Researcher: The target is puromycin-sensitive aminopeptidase from Anisakis simplex, possibly just one domain of it: MKDVKTLMSSWTKQMGFPLVSVQQTVDGNKRVLKLTQKRFIADGTADENNSVWQVPITASTSADPSVIKHRMLMKEREQEFVIEGVKPDEWLKVMM

The starting antibody Fv is: VH: EVQLVESGGGLVQPGGSLRLSCAASGFTIRISFIHWVRQAPGKGLEWVAYIFPFLGKTSYADSVKGRFTISADTSKNTAYLQMNSLRAEDTAVYYCAREGFTTNPRGGMDYWGQGTLVTVSS VL: DIQMTQSPSSLSASVGDRVTITCRASQSVGSGLAWYQQKPGKAPKLLIYSASTLQSGVPSRFSGSGSGTDFTLTISSLQPEDFATYYCQQNYYTPDTFGQGTKVEIK

Structure prediction before any mutation:
């Protein structure tokens, strides 16, 4: 992250925390991650502030499970990351 | 302003121990990758270890595994490198460096301290 | 471990010259490659990450290119403040490994 102040502000100035959904598509040796975030509200009510956080996204693969190979920042309500070098038969573990 | 300040370097005999500190300001180490990188006099850069405190994840170079331990105290915003069983080849300037998150899979080490000298000599 | 080999080990150049430094990885590292500048007695400074992405605040005369095993740092018009040692670093595999450095000296 180039601007740590902006990351911190999104977490300290907004109530609640993000619920991040991940959709993964395999495209050859690439993985397309489609991420969406919304404010977690236990009773299911709408988020009246349309909250958006800056969320650190880390990932490891089965090729080297002990290594956090991918260290990306989600800045938008919906965002797509393309991860290269992950074979179709390898798992990808995404951590947030 | 982002700043990293190393301390704890000095002269130590082979087999001895030393603990380095990396005091951070202007950002939180909790959600950062903090690296130690060393440089022997007149030589190039060698990666030593990292810690990612949020997940409690650490990693070490083979040359230091079993001898060095990286840790963090997020309440003090400080990372540490405990160095045991020191050898002459551990003599170097030790830098701590931050790796932040970017929109790319990996960034680089975008902020570095000024380093602390460790000399292992009898 | 991935070995990173820089070429040349040193070079002499004049202000205004186009300078090119290469870095070769012993096996593919994708785009997991960063470039650093280091002046004597100072910590390294990040110039380029992800092979070609310019770090904030770094002059646009610096550029990076390449992927896989062959990478290039280019300084399009060398300035007096650019005389330094340059290091590449792969961070695709653990351990992270650095090239041996390229010293750029004033001619």
């Amino acid at each position: 992250m180039k601007d740590v102040k902006t990351l911190m502000s999104s977490w300290t100035k907004q109530m609640g925390f993000p619920l991040v959904s991940v959709q993964q598509t395999v495209d050859g040796n690439k993985r397309v991650l489609k991420l969406t975030q919304k404010r977690f509200i236990a009773d299911g009510t709408a988020d009246e502030n349309n909250s958006v956080w800056q969320v650190p996204i880390t990932a490891s693969t089965s090729a080297d499970p002990s290594v956090i190979k991918h260290r990306m920042l989600m800045k938008e309500r919906e965002q797509e990351f393309v991860i290269e070098g992950v074979k179709p038969d390898e798992w990808l573990k995404v951590m947030m | 302003e982002v700043q990293l300040v190393e301390s704890g370097g000095g002269l130590v005999q082979p087999g001895g121990s030393l603990r380095l500190s990396c005091a951070a300001s202007g950002f939180t180490i909790r959600i950062s990758f903090i690296h130690w990188v060393r440089q022997a006099p007149g030589k190039g850069l060698e990666w030593v270890a990292y810690i990612f405190p949020f997940l409690g994840k650490t990693s070490y170079a083979d040359s230091v595994k079993g001898r060095f331990t990286i840790s963090a105290d997020t309440s003090k915003n400080t990372a540490y490198l405990q160095m045991n069983s020191l050898r002459a080849e551990d003599t170097a300037v030790y830098y701590c460096a931050r790796e932040g998150f970017t929109t790319n899979p990996r960034g680089g080490m975008d902020y570095w301290g000024q380093g602390t000298l460790v000399t292992v000599s009898s | 471990d991935i070995q990173m080999t820089q070429s040349p080990s040193s070079l002499s150049a004049s202000v205004g010259d186009r300078v090119t430094i290469t870095c070769r990885a012993s096996q593919s590292v994708g785009s997991g490659l960063a470039w650093y500048q280091q002046k004597p007695g100072k910590a390294p400074k990040l110039l380029i990450y992800s092979a070609s992405t310019l770090q904030s605040g770094v002059p646009s005369r610096f550029s990076g290119s390449g992927s896989g095993t062959d990478f290039t740092l280019t300084i399009s018009s060398l300035q007096p403040e650019d005389f330094a040692t340059y290091y590449c670093q792969q961070n695709y595999y653990t351990p992270d490994t650095f090239g041996q450095g390229t010293k750029v000296e004033i001619k």

Where does it sit?

Modeller: Structures and outcomes here are all computed, with binding effects estimated from modelled interfaces rather than measured. Heavy and light chain residues carry H: and L:, target residues have no prefix, and numbering is sequential along each chain.

CDR-H3 lies along the target strand containing R71, M72 and L73, making backbone hydrogen bonds. CDR-H1 and CDR-H2 gather around the loop residue I68, and CDR-L3 meets K69.

Researcher: What does H:E99D do in the first round?

Modeller: Predicted binding is weaker. H:E99 in CDR-H3 forms a salt bridge with R71. Aspartate keeps the charge but is a carbon shorter, so it may struggle to reach. The variant cannot be placed reliably, which leaves that explanation tentative.

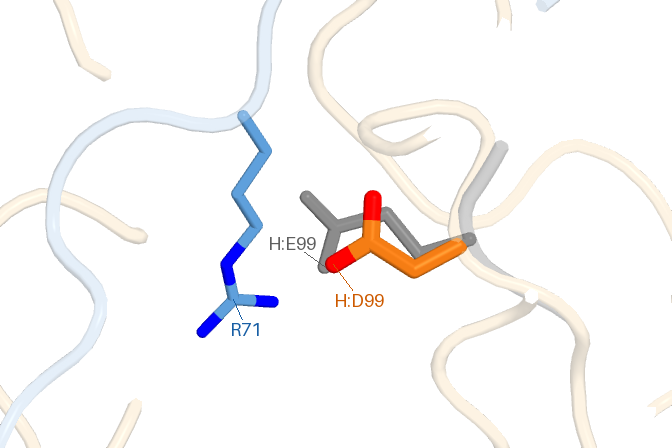
H:E99D beside target R71, with the variant laid onto the earlier design's pose and the old side chain gray, the new one orange and the target blue. The close-ups each come from a single predicted structure, whose polar contacts are dashed; the description keeps to bonds found in a majority of the models.

Researcher: And H:F101W, in the same loop?

Modeller: Predicted affinity increases. Tryptophan keeps phenylalanine's contacts with P56, T58, R71, M72 and L73, giving up M1. Its broader ring probably covers this largely nonpolar patch more fully. The substitution is carried forward.

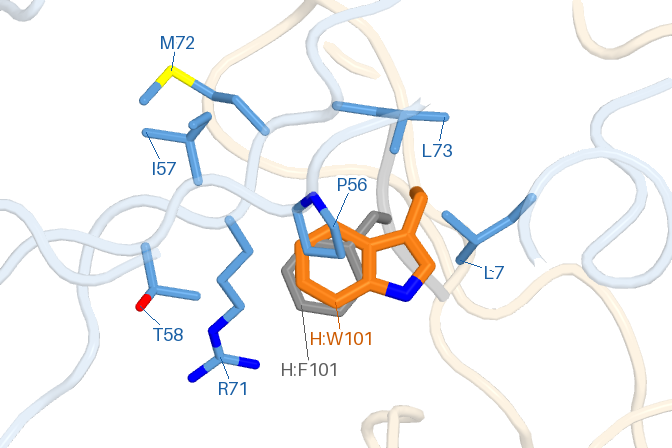
H:F101W with target P56, T58, R71, M72 and L73.

Researcher: What about H:F52V in CDR-H2?

Modeller: It is predicted to bind far worse. The phenylalanine rests against I68, and valine, though also hydrophobic, may be too small to fill that space. The variant's position is uncertain, so its contacts are unknown.

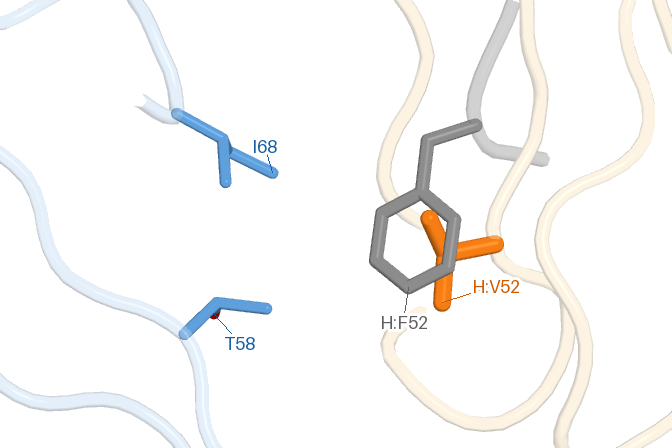
H:F52V with target T58 and I68.

Researcher: How does L:G30Y in CDR-L1 fare?

Modeller: Predicted binding is much stronger, making this the best design so far. Glycine only grazes E84, whereas tyrosine lies across E84 and G85, where the absence of a side chain leaves backbone accessible to a flat ring. L:S31 also gains a hydrogen bond to E84, and L:Y92 one to K69, so the benefit may extend to its neighbours.

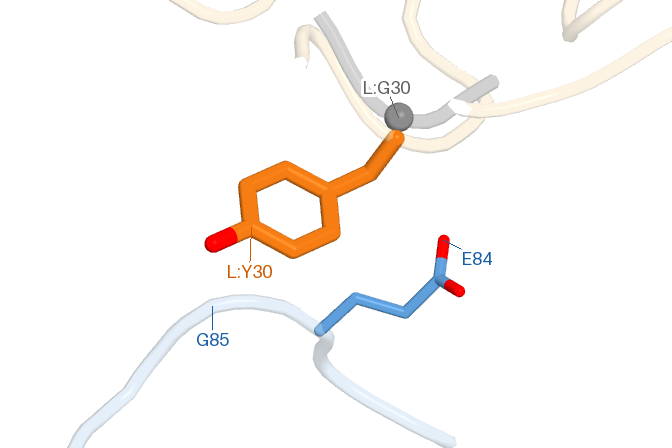
L:G30Y with target E84 and G85.

Researcher: What happens with H:T103P and H:P105T together?

Modeller: The pair is predicted to impair binding. Position 103 loses K75, and position 105 keeps its backbone bond to R71 but loses M72 and I83. The backbone bond from H:T102 to L73 also disappears. Moving the rigid proline probably reshapes CDR-H3, though neither substitution can be blamed alone.

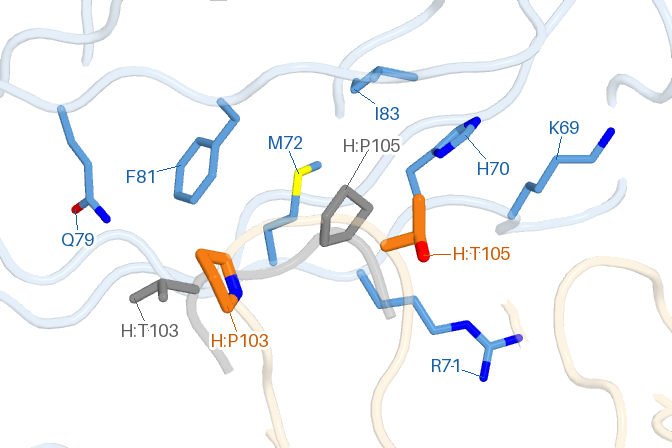
H:T103P and H:P105T with target R71, M72, F81 and I83.

Researcher: And H:F52Y with H:K57F?

Modeller: This is a better predicted binder, and both are kept. Tyrosine preserves the ring's contacts with T58 and I68. At 57, lysine meets only I68, while phenylalanine also reaches S66, V67 and M95. Wider nonpolar coverage is a plausible cause, but the two effects are not separated.

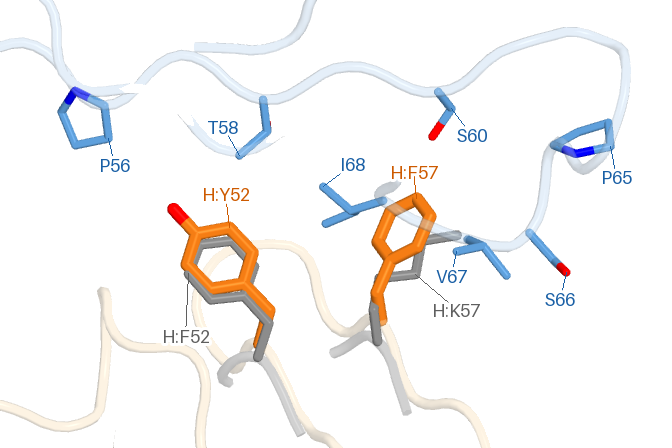
H:F52Y and H:K57F with target T58, S66, V67 and I68.

Researcher: What does H:R106H do in CDR-H3?

Modeller: Predicted affinity is about the same, so arginine stays. It lies against R71, positive charge beside positive charge. Histidine removes that pairing, touches K69 and hydrogen-bonds to H70, but L:Y92 loses its bond to K69. Gains and losses may cancel.

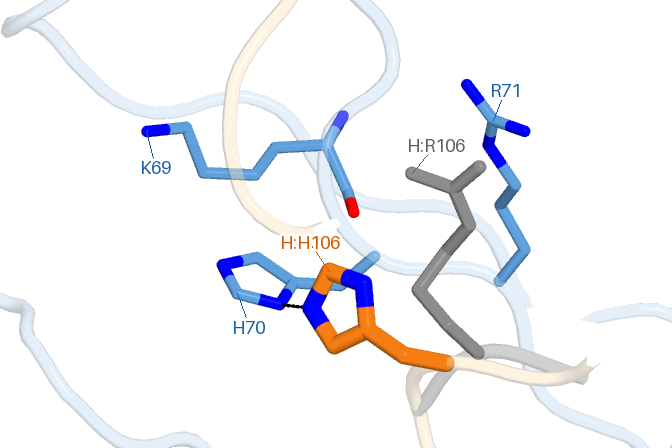
H:R106H with target K69, H70 and R71.

Researcher: How about L:Y30M?

Modeller: Predicted affinity decreases. Methionine keeps the tyrosine's contact with E84 but not G85. A flexible, nonpolar chain may be a poorer match for this polar edge.

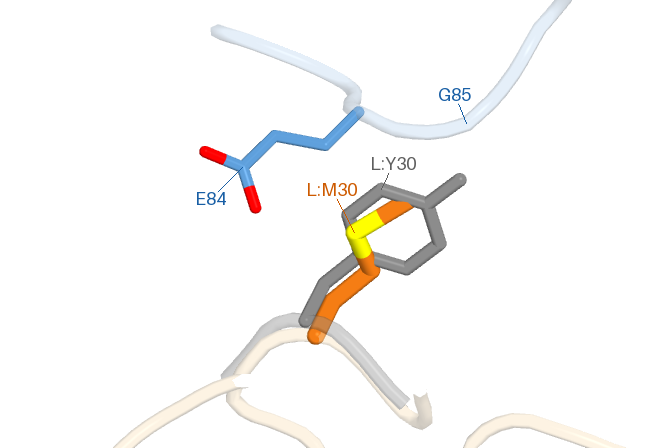
L:Y30M with target E84 and G85.

Researcher: What comes of H:Y50F plus L:Y92N?

Modeller: Predicted binding is far weaker. Without its hydroxyl, position 50 in CDR-H2 trades a hydrogen bond to the I68 backbone for contact with I68 and R71. L:Y92 lies against K69 and hydrogen-bonds to it and to the backbone of E84 and G85, while asparagine scarcely reaches K69 or E84. Losing that bridge looks costly, although this round cannot apportion the damage.

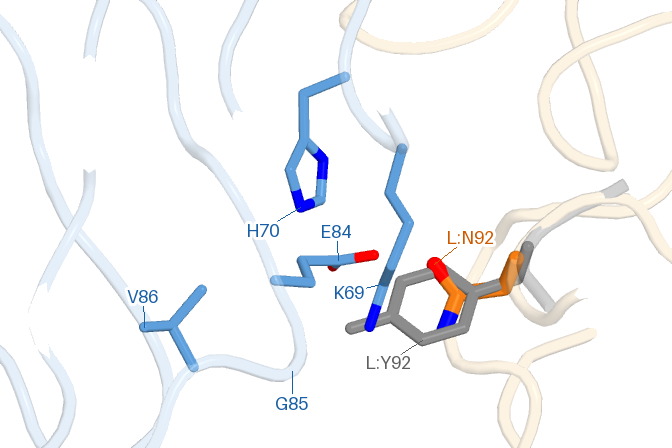
L:Y92N with target K69, E84 and G85.

Researcher: And H:L55M in CDR-H2?

Modeller: It is a poorer predicted binder. Methionine keeps leucine's contact with M95 and adds M96, but H:F57 loses S66 and V67, and L:Y92 loses its bond to K69. The local gain may come at the expense of the surrounding fit.

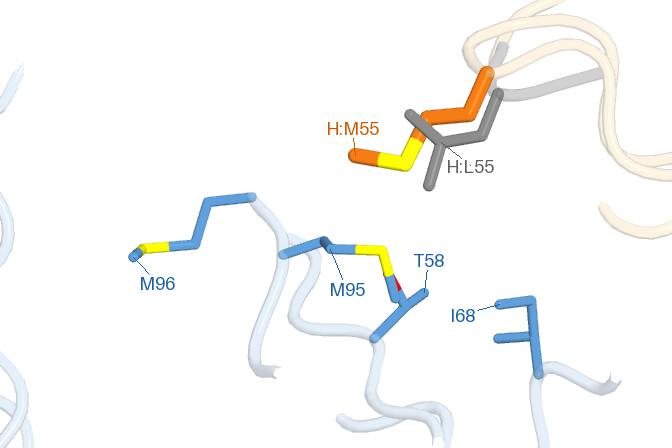
H:L55M with target I68, M95 and M96.

Researcher: What about H:F33Y in CDR-H1?

Modeller: It is predicted to impair binding severely. Phenylalanine nestles among T58, I68 and R71, while tyrosine retains only R71. H:Y52 loses T58 and I68 too, and H:Y50 loses its hydrogen bond. There is probably no room for a hydroxyl in this tight cluster.

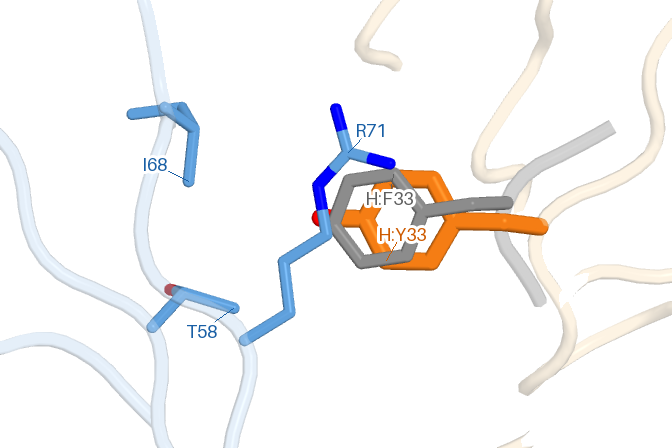
H:F33Y with target T58, I68 and R71.

Researcher: How do H:Y50T and H:L55K fare together?

Modeller: They are predicted to improve binding, and both join the best design so far. Threonine gives up the bond to I68 and makes no lasting contact, so that bond appears dispensable here. Lysine leaves M95, runs alongside I68 and hydrogen-bonds to the M96 backbone. Its long stem and charged tip may suit a nonpolar surface ending in an exposed backbone oxygen, but the credit belongs to the pair.

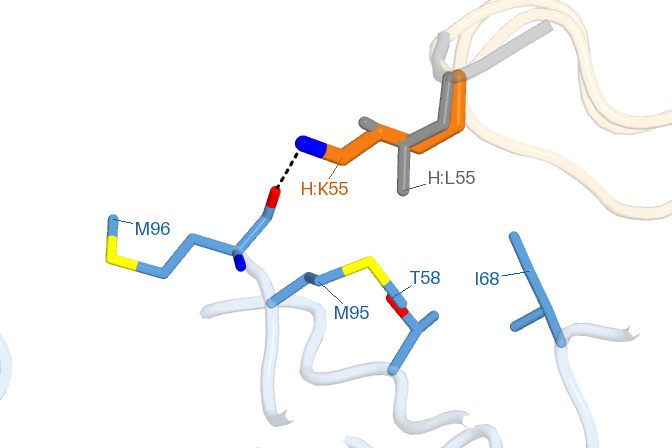
H:L55K with target I68, M95 and M96.

Researcher: What does the neighbouring substitution H:F54D do?

Modeller: Predicted binding hardly changes, and it is not kept. Phenylalanine only brushes M96 and aspartate has no persistent partner, suggesting that this position contributes little.

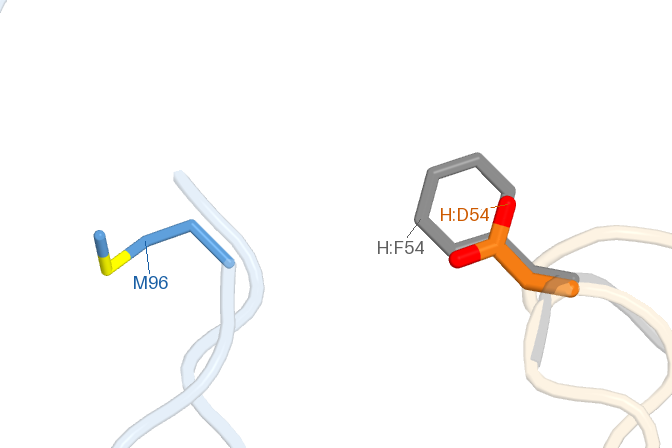
H:F54D with target M96.

Researcher: And H:R98G, at the base of CDR-H3?

Modeller: It is predicted to bind about equally well, so arginine remains. The arginine skims V4, and glycine skims M1. H:F27 gains contact with M1, and H:I31 with V4 and M8, without an evident net benefit.

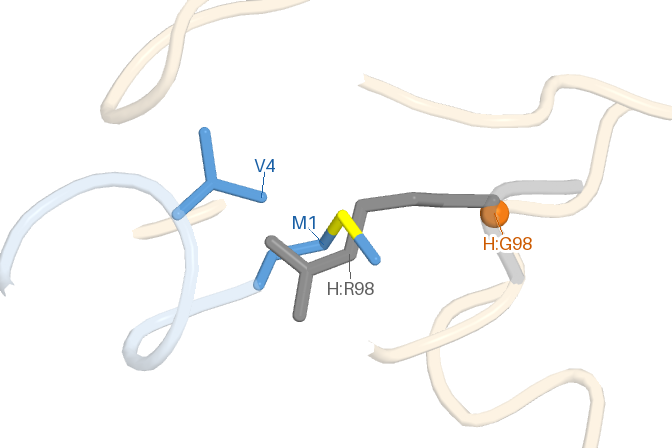
H:R98G with target M1 and V4.

Researcher: What happens with L:Y30N?

Modeller: Predicted affinity holds steady, and tyrosine stays. Like methionine, asparagine contacts E84 without G85, so losing G85 cannot by itself explain methionine's result. Here L:S31 gains a backbone hydrogen bond to E84, which may compensate.

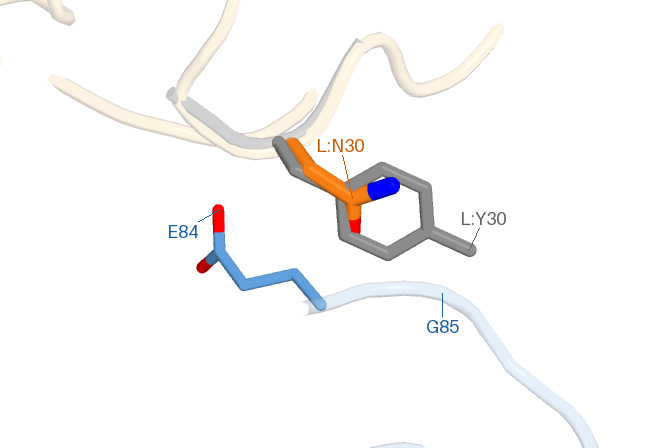
L:Y30N with target E84 and G85.

Researcher: How about H:F54R with H:Y111F?

Modeller: Predicted binding is essentially unchanged, and neither is adopted. Arginine replaces a glancing contact with a hydrogen bond to the M96 backbone, and position 111 in CDR-H3 settles closer to M1. Both are peripheral, where exposure to water may limit what new contacts are worth.

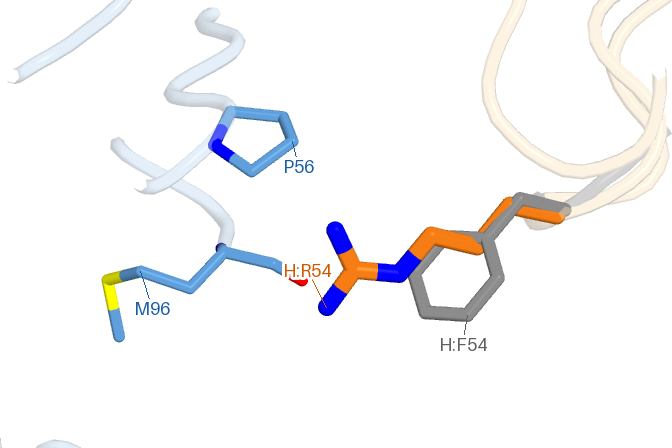
H:F54R with target P56 and M96.

Researcher: And L:Y30G?

Modeller: It is predicted to bind worse. Returning to glycine leaves only a faint touch on E84, and L:Y92 loses its hydrogen bonds to K69 and G85. This suggests that a suitable side chain at 30 helps support CDR-L3.

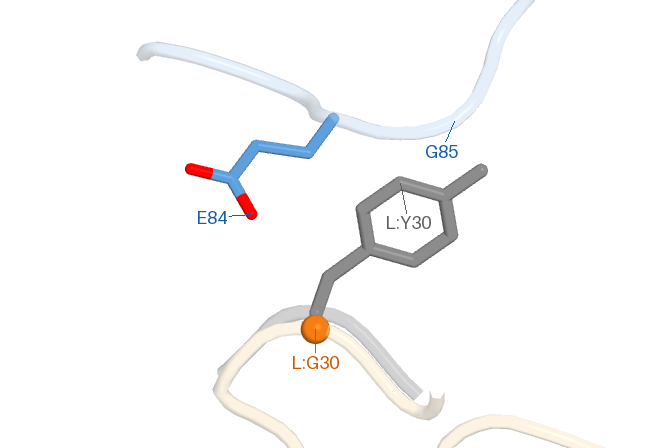
L:Y30G with target E84 and G85.

Researcher: What about H:I31R with L:T94I?

Modeller: Predicted affinity stays level, so neither is retained. In CDR-H1, arginine abandons isoleucine's contact with L7 and only edges toward P56 and M96. In CDR-L3, isoleucine meets V67 more fully than threonine does, while H:K55 loses its bond to M96. These changes may offset each other.

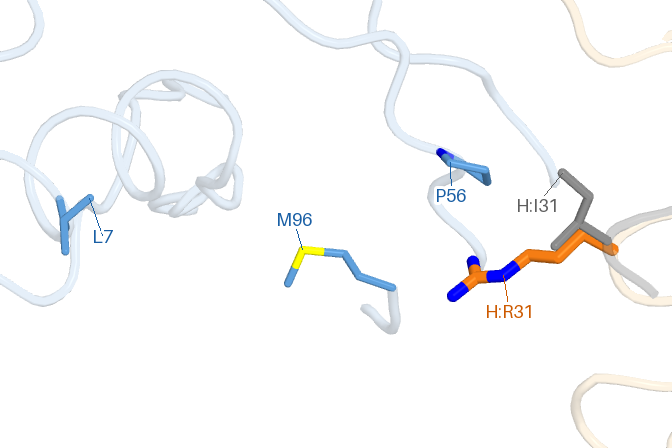
H:I31R with target L7, P56 and M96.

Researcher: Which design is best overall?

Modeller: It combines H:Y50T, H:F52Y, H:L55K, H:K57F, H:F101W and L:G30Y. It is predicted to bind far better than the start, with a confidently modelled interface. Its sequence is: VH: EVQLVESGGGLVQPGGSLRLSCAASGFTIRISFIHWVRQAPGKGLEWVATIYPFKGFTSYADSVKGRFTISADTSKNTAYLQMNSLRAEDTAVYYCAREGWTTNPRGGMDYWGQGTLVTVSS VL: DIQMTQSPSSLSASVGDRVTITCRASQSVYSGLAWYQQKPGKAPKLLIYSASTLQSGVPSRFSGSGSGTDFTLTISSLQPEDFATYYCQQNYYTPDTFGQGTKVEIK

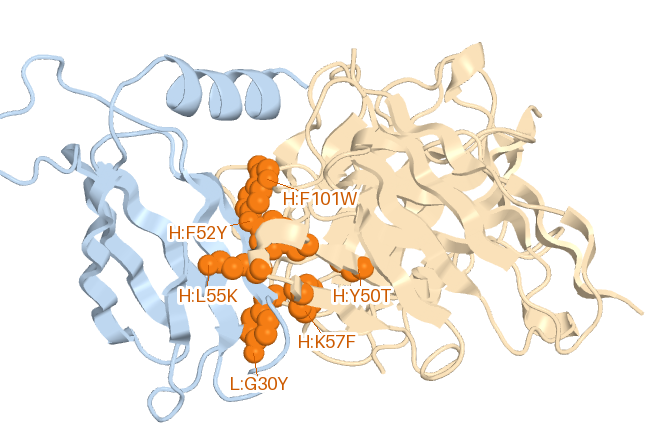
The whole final complex, with the target pale blue, the binder pale orange and side chains that differ from the start as orange spheres.

Researcher: What does this target want from a binder?

Modeller: The predictions favor an aromatic cluster around T58 and I68, with phenylalanine at H:33 and a ring at H:52. They also favor phenylalanine at H:57 and lysine at H:55, though each arrives with a partner substitution. Along R71 to L73, they favor tryptophan at H:101, glutamate at H:99 for the salt bridge, and a CDR-H3 shape that preserves the backbone bonds. Near K69, E84 and G85, they favor tyrosine or asparagine at L:30 and, less certainly, tyrosine at L:92.

They count against shortening H:52 or H:99, adding a hydroxyl at H:33, moving the CDR-H3 proline, methionine at H:55, and glycine or methionine at L:30. Extra contacts at the rim, around M1 and M96, do not reliably raise predicted affinity.